Sequence variants of a minibinder against a SUI1 domain-containing protein

The target is a SUI1 domain-containing protein from Megamimivirinae.

Target sequence: MLETNTGIFNPMDEILKDNLTHTEKTHIKLIPRTKRKSMTIVEKIPERIDLNMLLKSMRQLLHCTGSIKENSDGKYIQFTGDHRIAIRDYFVQKSIVKSQDIIIHGW

Starting binder sequence: GIMEELKRKIKEILKKLLNAKKEERDYYRNKLGSAMIEFLYEEDDEDDEERLKKSRDPGPGYEIFNGNEPYPGPPNEEKVKEFIEILESVQ

Computed backbone of the complex, before any changes:
Amino acid sequence: MLETNTGIFNPMDEILKDNLTHTEKTHIKLIPRTKRKSMTIVEKIPERIDLNMLLKSMRQLLHCTGSIKENSDGKYIQFTGDHRIAIRDYFVQKSIVKSQDIIIHGW
Amino acid sequence: GIMEELKRKIKEILKKLLNAKKEERDYYRNKLGSAMIEFLYEEDDEDDEERLKKSRDPGPGYEIFNGNEPYPGPPNEEKVKEFIEILESVQ
Repeated sequence: MLETNTGIFNPMDEILKDNLTHTEKTHIKLIPRTKRKSMTIVEKIPERIDLNMLLKSMRQLLHCTGSIKENSDGKYIQFTGDHRIAIRDYFVQKSIVKSQDIIIHGW
Repeated sequence: GIMEELKRKIKEILKKLLNAKKEERDYYRNKLGSAMIEFLYEEDDEDDEERLKKSRDPGPGYEIFNGNEPYPGPPNEEKVKEFIEILESVQ
């Protein structure tokens, strides 16, 4: 009887891993608006973060416009332009999330 | 047209911000940001190549918002007037 090496996919390890992190990953997405104009969307920001203060800081840092929006999945922030990398670096530098808890999407 | 309607919407939000209580300011500033995004991304059929080269990736609206938003204290009538003048200068 050969184990199918479920060590890389052990259901109990998956359950325990979820319990240990408890933190949803933060998503940074690029949304094209036109051929040359895009927006950056940041979803799943930890609830402890004051989004109005974050928005103010990011607008100053990135020299862009932004706003807080809400949909059925919760609040998110949109920024004009492609700022995915700068936002990731800021979030890590300010300990908003760890680098491993950020998912950057292209479009 | 729709551009003039968006300018009108932004000016209305600015007037509400000037009259807002301290606890209402974040709400109206966020409304302003959303309306500015609608205005800045109003779809033209995109012959914006020179503008993109100059802007270098801050996105549209960099020049309008850079330093001209009524920040972080009480709204200021003079700053709002300056913002409206900049807004009206955009075609």

All structures and binding outcomes described here are computed, and none has been measured.

The variant with phenylalanine in place of Tyr41 will presumably bind more weakly than the starting design, which is the template until a variant outranks it. Tyr41, in binder helix 2, lies against target Arg33, Lys37, Ser38, Met39 and Thr80 and hydrogen-bonds to the backbone of Ser38 and Gly81. The variant cannot be placed reliably. Since it keeps the ring, the missing hydroxyl is the likely cause.

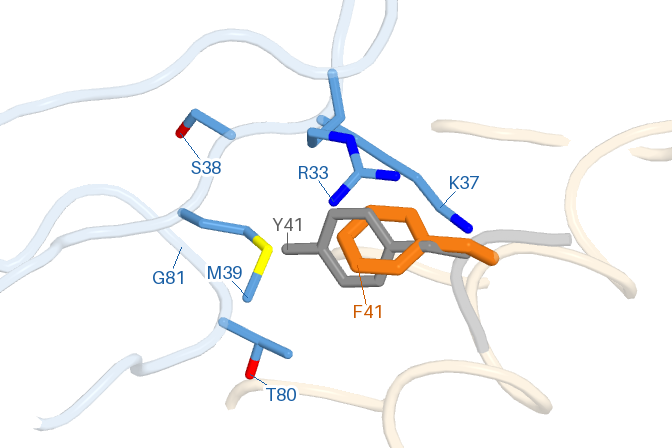
Phenylalanine in place of Tyr41 near target Arg33, Lys37, Ser38, Met39, Thr80 and Gly81, with the old side chain gray, the new one orange and target residues blue. These views use one predicted model apiece and draw its polar contacts as dashes; the text follows the consensus of the predictions, so the two can differ.

For asparagine in place of Asp26, the prediction is poorer binding. Asp26, in helix 2, rests against target Asn52, and the variant has no dependable docking position. The change preserves size, which suggests that the negative charge is useful.

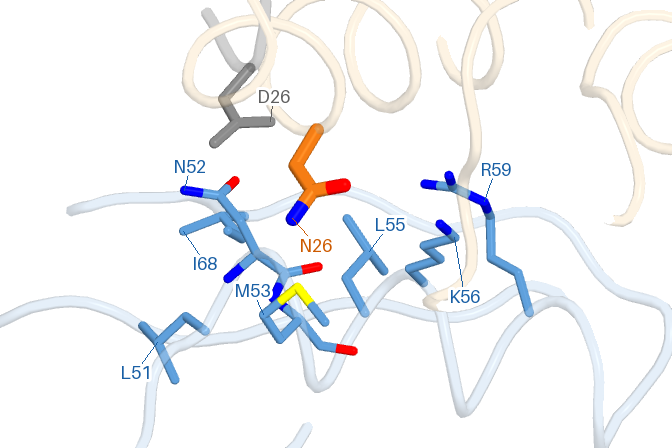
Asparagine in place of Asp26, overlaid on the template pose near target Asn52 and Lys56.

By the model's reckoning, the variant with threonine in place of Asn66 is a weaker binder than the template. Asn66 makes no lasting target contact and the variant's placement is uncertain, so contacts do not explain the result. A β-branched side chain may suit helix 4 poorly here.

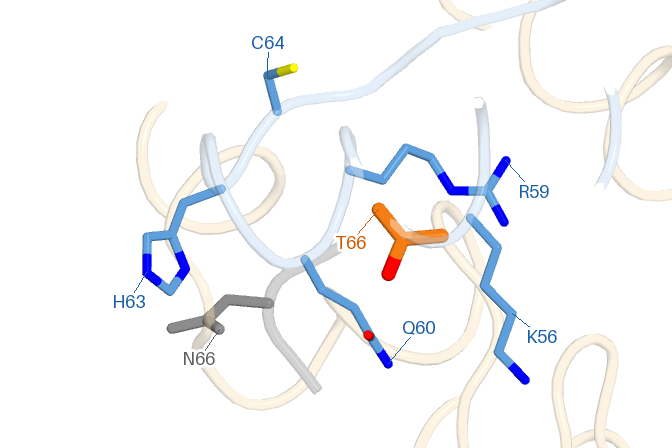
Threonine in place of Asn66, overlaid on the template pose near target Arg59 and Gln60.

Isoleucine in place of Met36 is computed to be strongly detrimental. Met36, in helix 2, only grazes target Thr65, yet the variant yields no trustworthy complex. Exchanging a flexible chain for a branched one may disturb the binder's own packing.

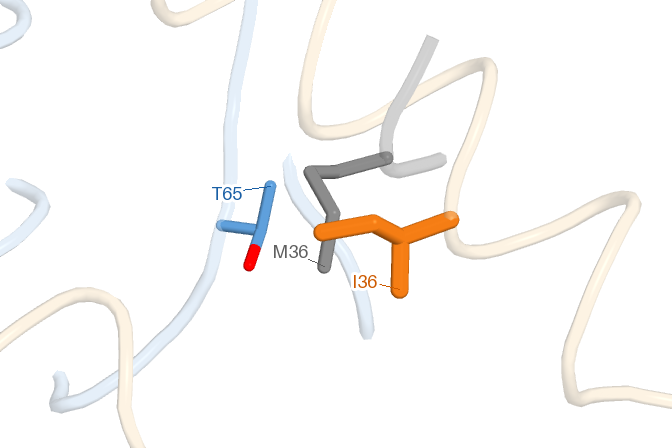
Isoleucine in place of Met36, overlaid on the template pose near target Thr65.

With the template as the baseline, lysine in place of Tyr62 sharply lowers predicted affinity. Tyr62, in helix 4, sits against target His63, while the variant has no well-defined position. A flexible, charged chain is probably a poor substitute for the flat ring.

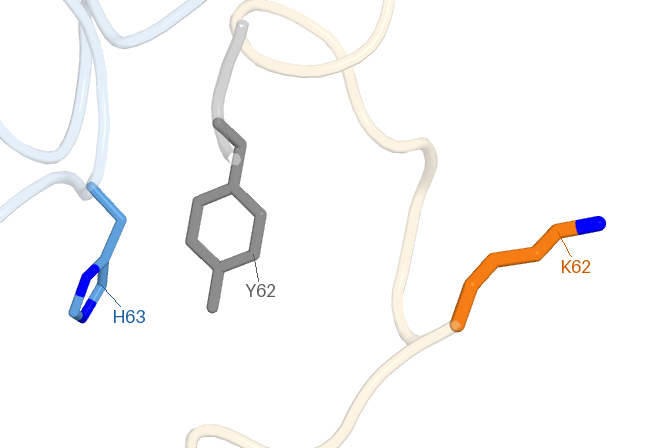
Lysine in place of Tyr62, overlaid on the template pose near target His63.

Once phenylalanine in place of Leu52 and glutamate in place of Asp57 are introduced, the modelled interaction weakens greatly. In helix 3, Leu52 meets target Arg36 and Asp57 brushes target Asp82. Both replacements are larger and might crowd their surroundings, but the variant docks unreliably and their effects cannot be separated.

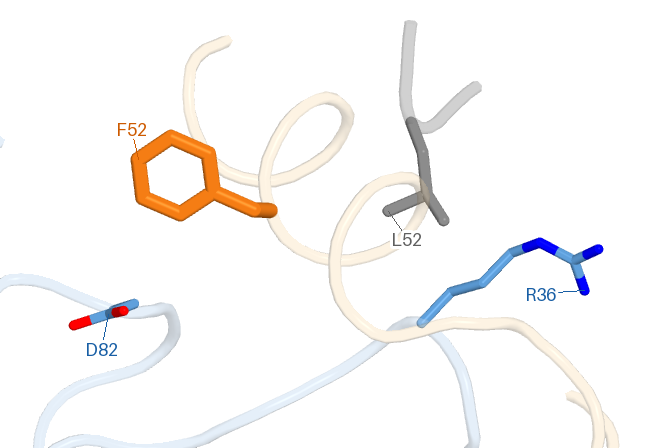
Phenylalanine in place of Leu52, overlaid on the template pose with target Arg36 and Asp82.

The variant with glutamate in place of Asp26 is expected to bind more weakly than the template. Its placement is too uncertain to tell whether the contact with target Asn52 survives. Neither keeping the charge nor, as with asparagine, keeping the size suffices, so both appear to matter.

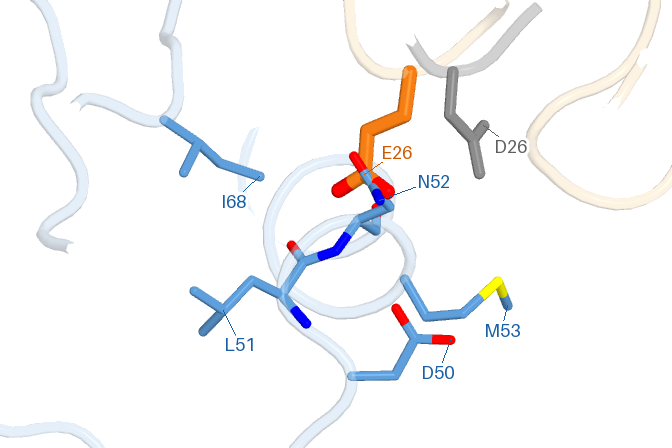
Glutamate in place of Asp26, overlaid on the template pose near target Asp50 and Asn52.

For serine in place of Pro58, the prediction is much improved binding. Neither residue at this loop position holds a target contact, but the binder shifts. Binder Glu43 gains a backbone hydrogen bond to target Lys37, binder Glu49 forms a salt bridge with that lysine, and binder Arg56 hydrogen-bonds to the backbone of target His63. Removing proline's backbone constraint plausibly lets the neighboring helix 3 settle against the target. This variant becomes the template.

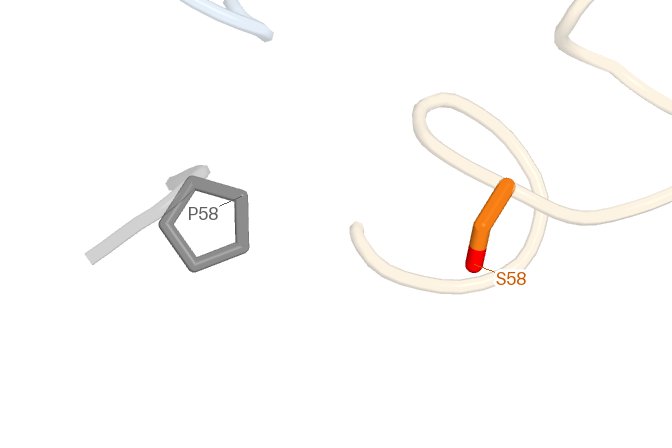
Serine in place of Pro58, with the old binder laid onto the new pose and no target residue close enough to draw.

By the model's reckoning, the variant with aspartate in place of Ile37 and valine in place of Glu69 is a far weaker binder than the template. Ile37, in helix 2, covers target Met39, Thr65, Gly66, Gln78 and Thr80, whereas the binder's loop residue Glu69 scarcely reaches target Lys56. No reliable complex emerges. Burying a charge on an uncharged patch seems the likelier cause, though neither change is isolated.

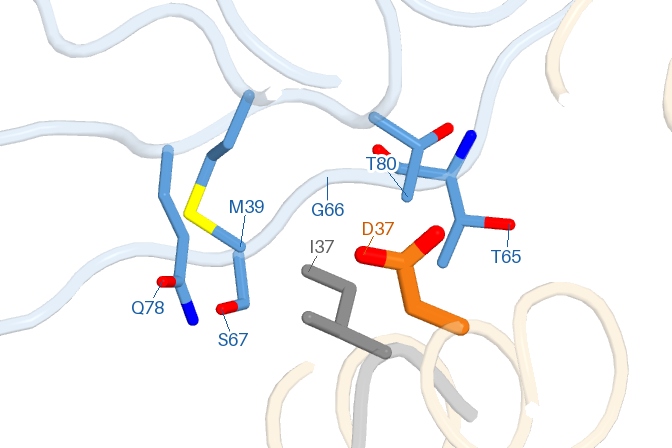
Aspartate in place of Ile37, overlaid on the template pose near target Met39, Thr65, Gly66, Gln78 and Thr80.

Tyrosine in place of Arg56, together with arginine in place of Asp57, is computed to be beneficial. In helix 3, Tyr56 stays against target Cys64 and Thr65 but lacks the old arginine's hydrogen bonds to Thr65 and the His63 backbone. Arg57, like the aspartate, leans on target His63. Elsewhere, binder Glu49 gains a salt bridge with target Arg36, and binder Asn66 a hydrogen bond to target Arg59. The benefit may therefore be indirect, and both changes enter the template as a pair.

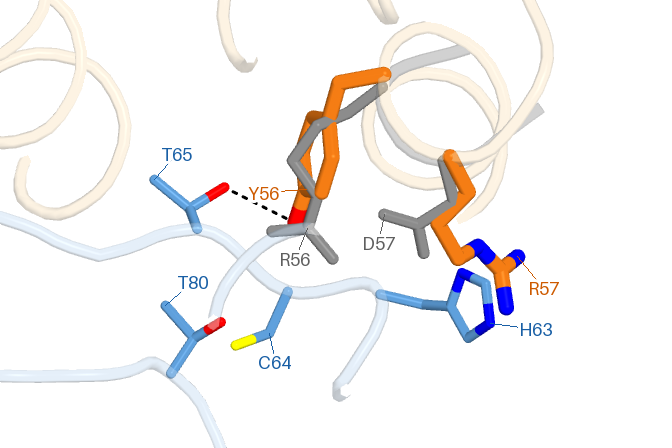
Tyrosine in place of Arg56 and arginine in place of Asp57, with target His63, Cys64, Thr65 and Thr80.

Relative to this template, phenylalanine in place of Glu69 lowers predicted affinity. The loop gives up a salt bridge with target Lys56 for a glancing contact with target Gln60. Binder Asp26 now pairs with Lys56, but binder Tyr71 leaves target Met53 and Lys56, and binder Asn66 loses its hydrogen bond to target Arg59. The glutamate may help position this loop.

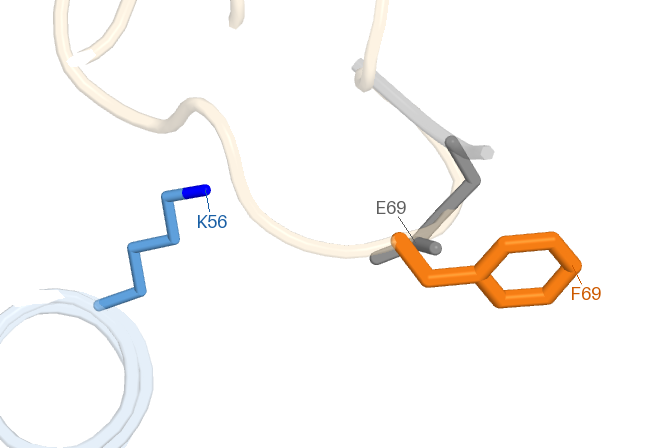
Phenylalanine in place of Glu69, with target Lys56.

Once aspartate in place of Ile37 and arginine in place of Tyr56 are introduced, the modelled interaction weakens greatly. The binder docks differently: position 37 leaves target Thr65, Gly66, Gln78 and Thr80 for Pro32. Position 56 leaves target Cys64 and Thr65, pairing with Asp73 close to the like charge of Lys29. Arg56 is tolerated in earlier templates and both Asp37 variants fare badly, so the aspartate is the main suspect.

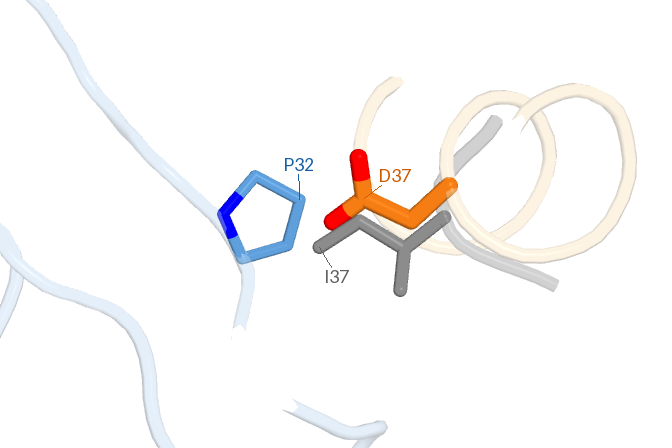
Aspartate in place of Ile37 near target Pro32, with the old binder laid onto the new pose.

The variant with phenylalanine in place of Ile64 is expected to bind much more weakly than the template. Neither side chain at this helix 4 position engages the target steadily. However, binder Tyr56 and Arg57 lose contact with target Cys64 and His63, respectively, and binder Phe65 loses its backbone hydrogen bond to target Arg59. The larger ring may distort the binder from within.

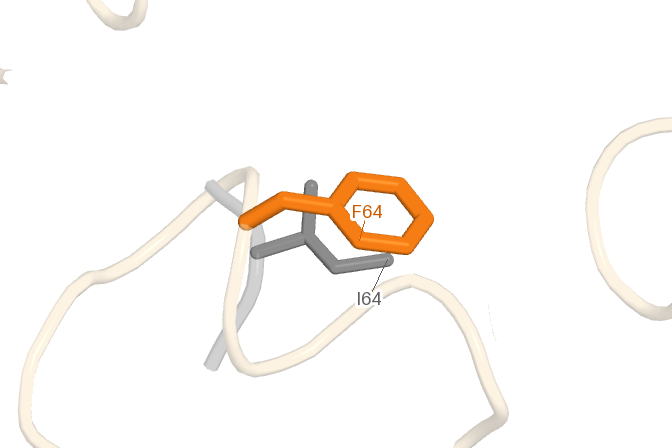
Phenylalanine in place of Ile64, with no target residue close enough to draw.

For tyrosine in place of Leu40, the prediction is improved binding. This helix 2 position keeps its backbone hydrogen bond to target Lys37, and the ring adds packing against Lys37 and Thr80, as suits an aromatic face beside a lysine's hydrocarbon stem. Binder Tyr62 and Phe65 also settle against target Gln60 and Arg59, respectively. These gains apparently outweigh the loss of binder Asn66's hydrogen bond to Arg59 and binder Glu69's salt bridge with target Lys56. Tyr40 joins the template.

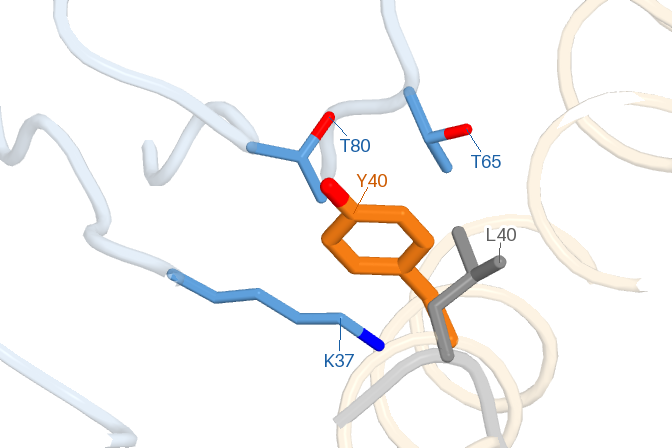
Tyrosine in place of Leu40, with target Lys37, Thr65 and Thr80.

By the model's reckoning, the variant with glutamine in place of Asn66 and arginine in place of Tyr71 is a far weaker binder than the template. Gln66 keeps helix 4 against target Gln60 and also reaches Arg59. In the following loop, Arg71 loses the tyrosine's hold on target Met53 and Lys56. The salt bridge to target Lys37 passes from binder Glu49 to Glu43. Trading a ring for a positive charge near Lys56 is a plausible cause, but that change is not tested alone.

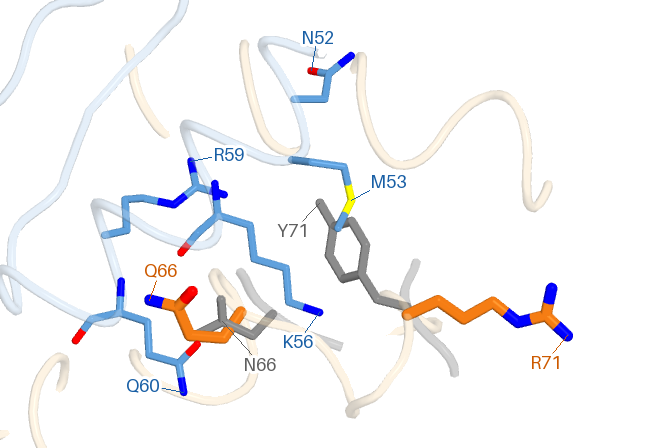
Glutamine in place of Asn66 and arginine in place of Tyr71, with target Met53, Lys56, Arg59 and Gln60.

Glutamate in place of Asn30, together with leucine in place of Tyr40, is computed to be strongly detrimental. In helix 2, Asn30 fits against target Ser67 and Ile68 and hydrogen-bonds to the Ile68 backbone, while Tyr40 covers target Lys37 and Thr80. The variant cannot be docked with confidence. Leu40 permits docking in earlier templates, so glutamate, which is longer and lacks the amide donor, probably adds to the cost of removing the ring.

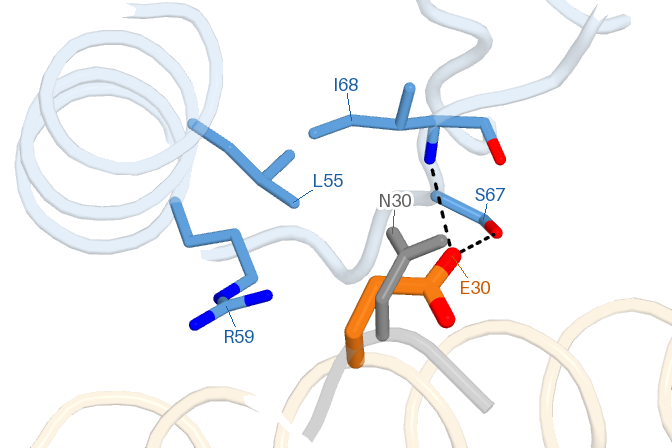
Glutamate in place of Asn30, with target Leu55, Arg59, Ser67 and Ile68.

The best design overall carries Tyr40, Tyr56, Arg57 and Ser58. It has a confidently modelled interface and is predicted to bind far better than the starting design.

Final binder sequence: GIMEELKRKIKEILKKLLNAKKEERDYYRNKLGSAMIEFYYEEDDEDDEERLKKSYRSGPGYEIFNGNEPYPGPPNEEKVKEFIEILESVQ

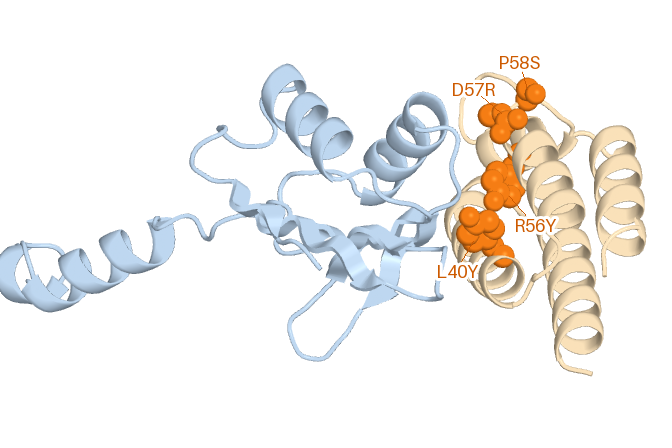
The final complex, with the target pale blue, the binder pale orange and side chains that differ from the start as orange spheres.

The predictions favor a binder whose helix 2 lies along the target's strands. It presents a hydrophobic Ile37 to the patch around target Thr65 and Gln78, and the rings of Tyr40 and Tyr41 to target Lys37 and Thr80. Binder Tyr41 and Asn30 supply polar groups for the target backbone, binder Ser34 hydrogen-bonds to target Ser67, and a short acid is preferred at position 26.

Around this center, binder Glu46 and Glu49 complement the basic target loop bearing Arg36 and Lys37, while binder Tyr56 and Arg57 meet target Thr65 and His63. Serine is strongly preferred to proline at position 58. The binder's aromatic Tyr62, Phe65 and Tyr71 line the target helix from Met53 to Gln60.

The predictions disfavor removing the Tyr41 hydroxyl, lysine at binder position 62, threonine at 66 and phenylalanine at 69. Paired changes also argue, less directly, against acids at 30 and 37 and arginine at 71. Met36 and Ile64 are best retained, since even the hydrophobic replacements tried carry large predicted costs at positions with little or no target contact.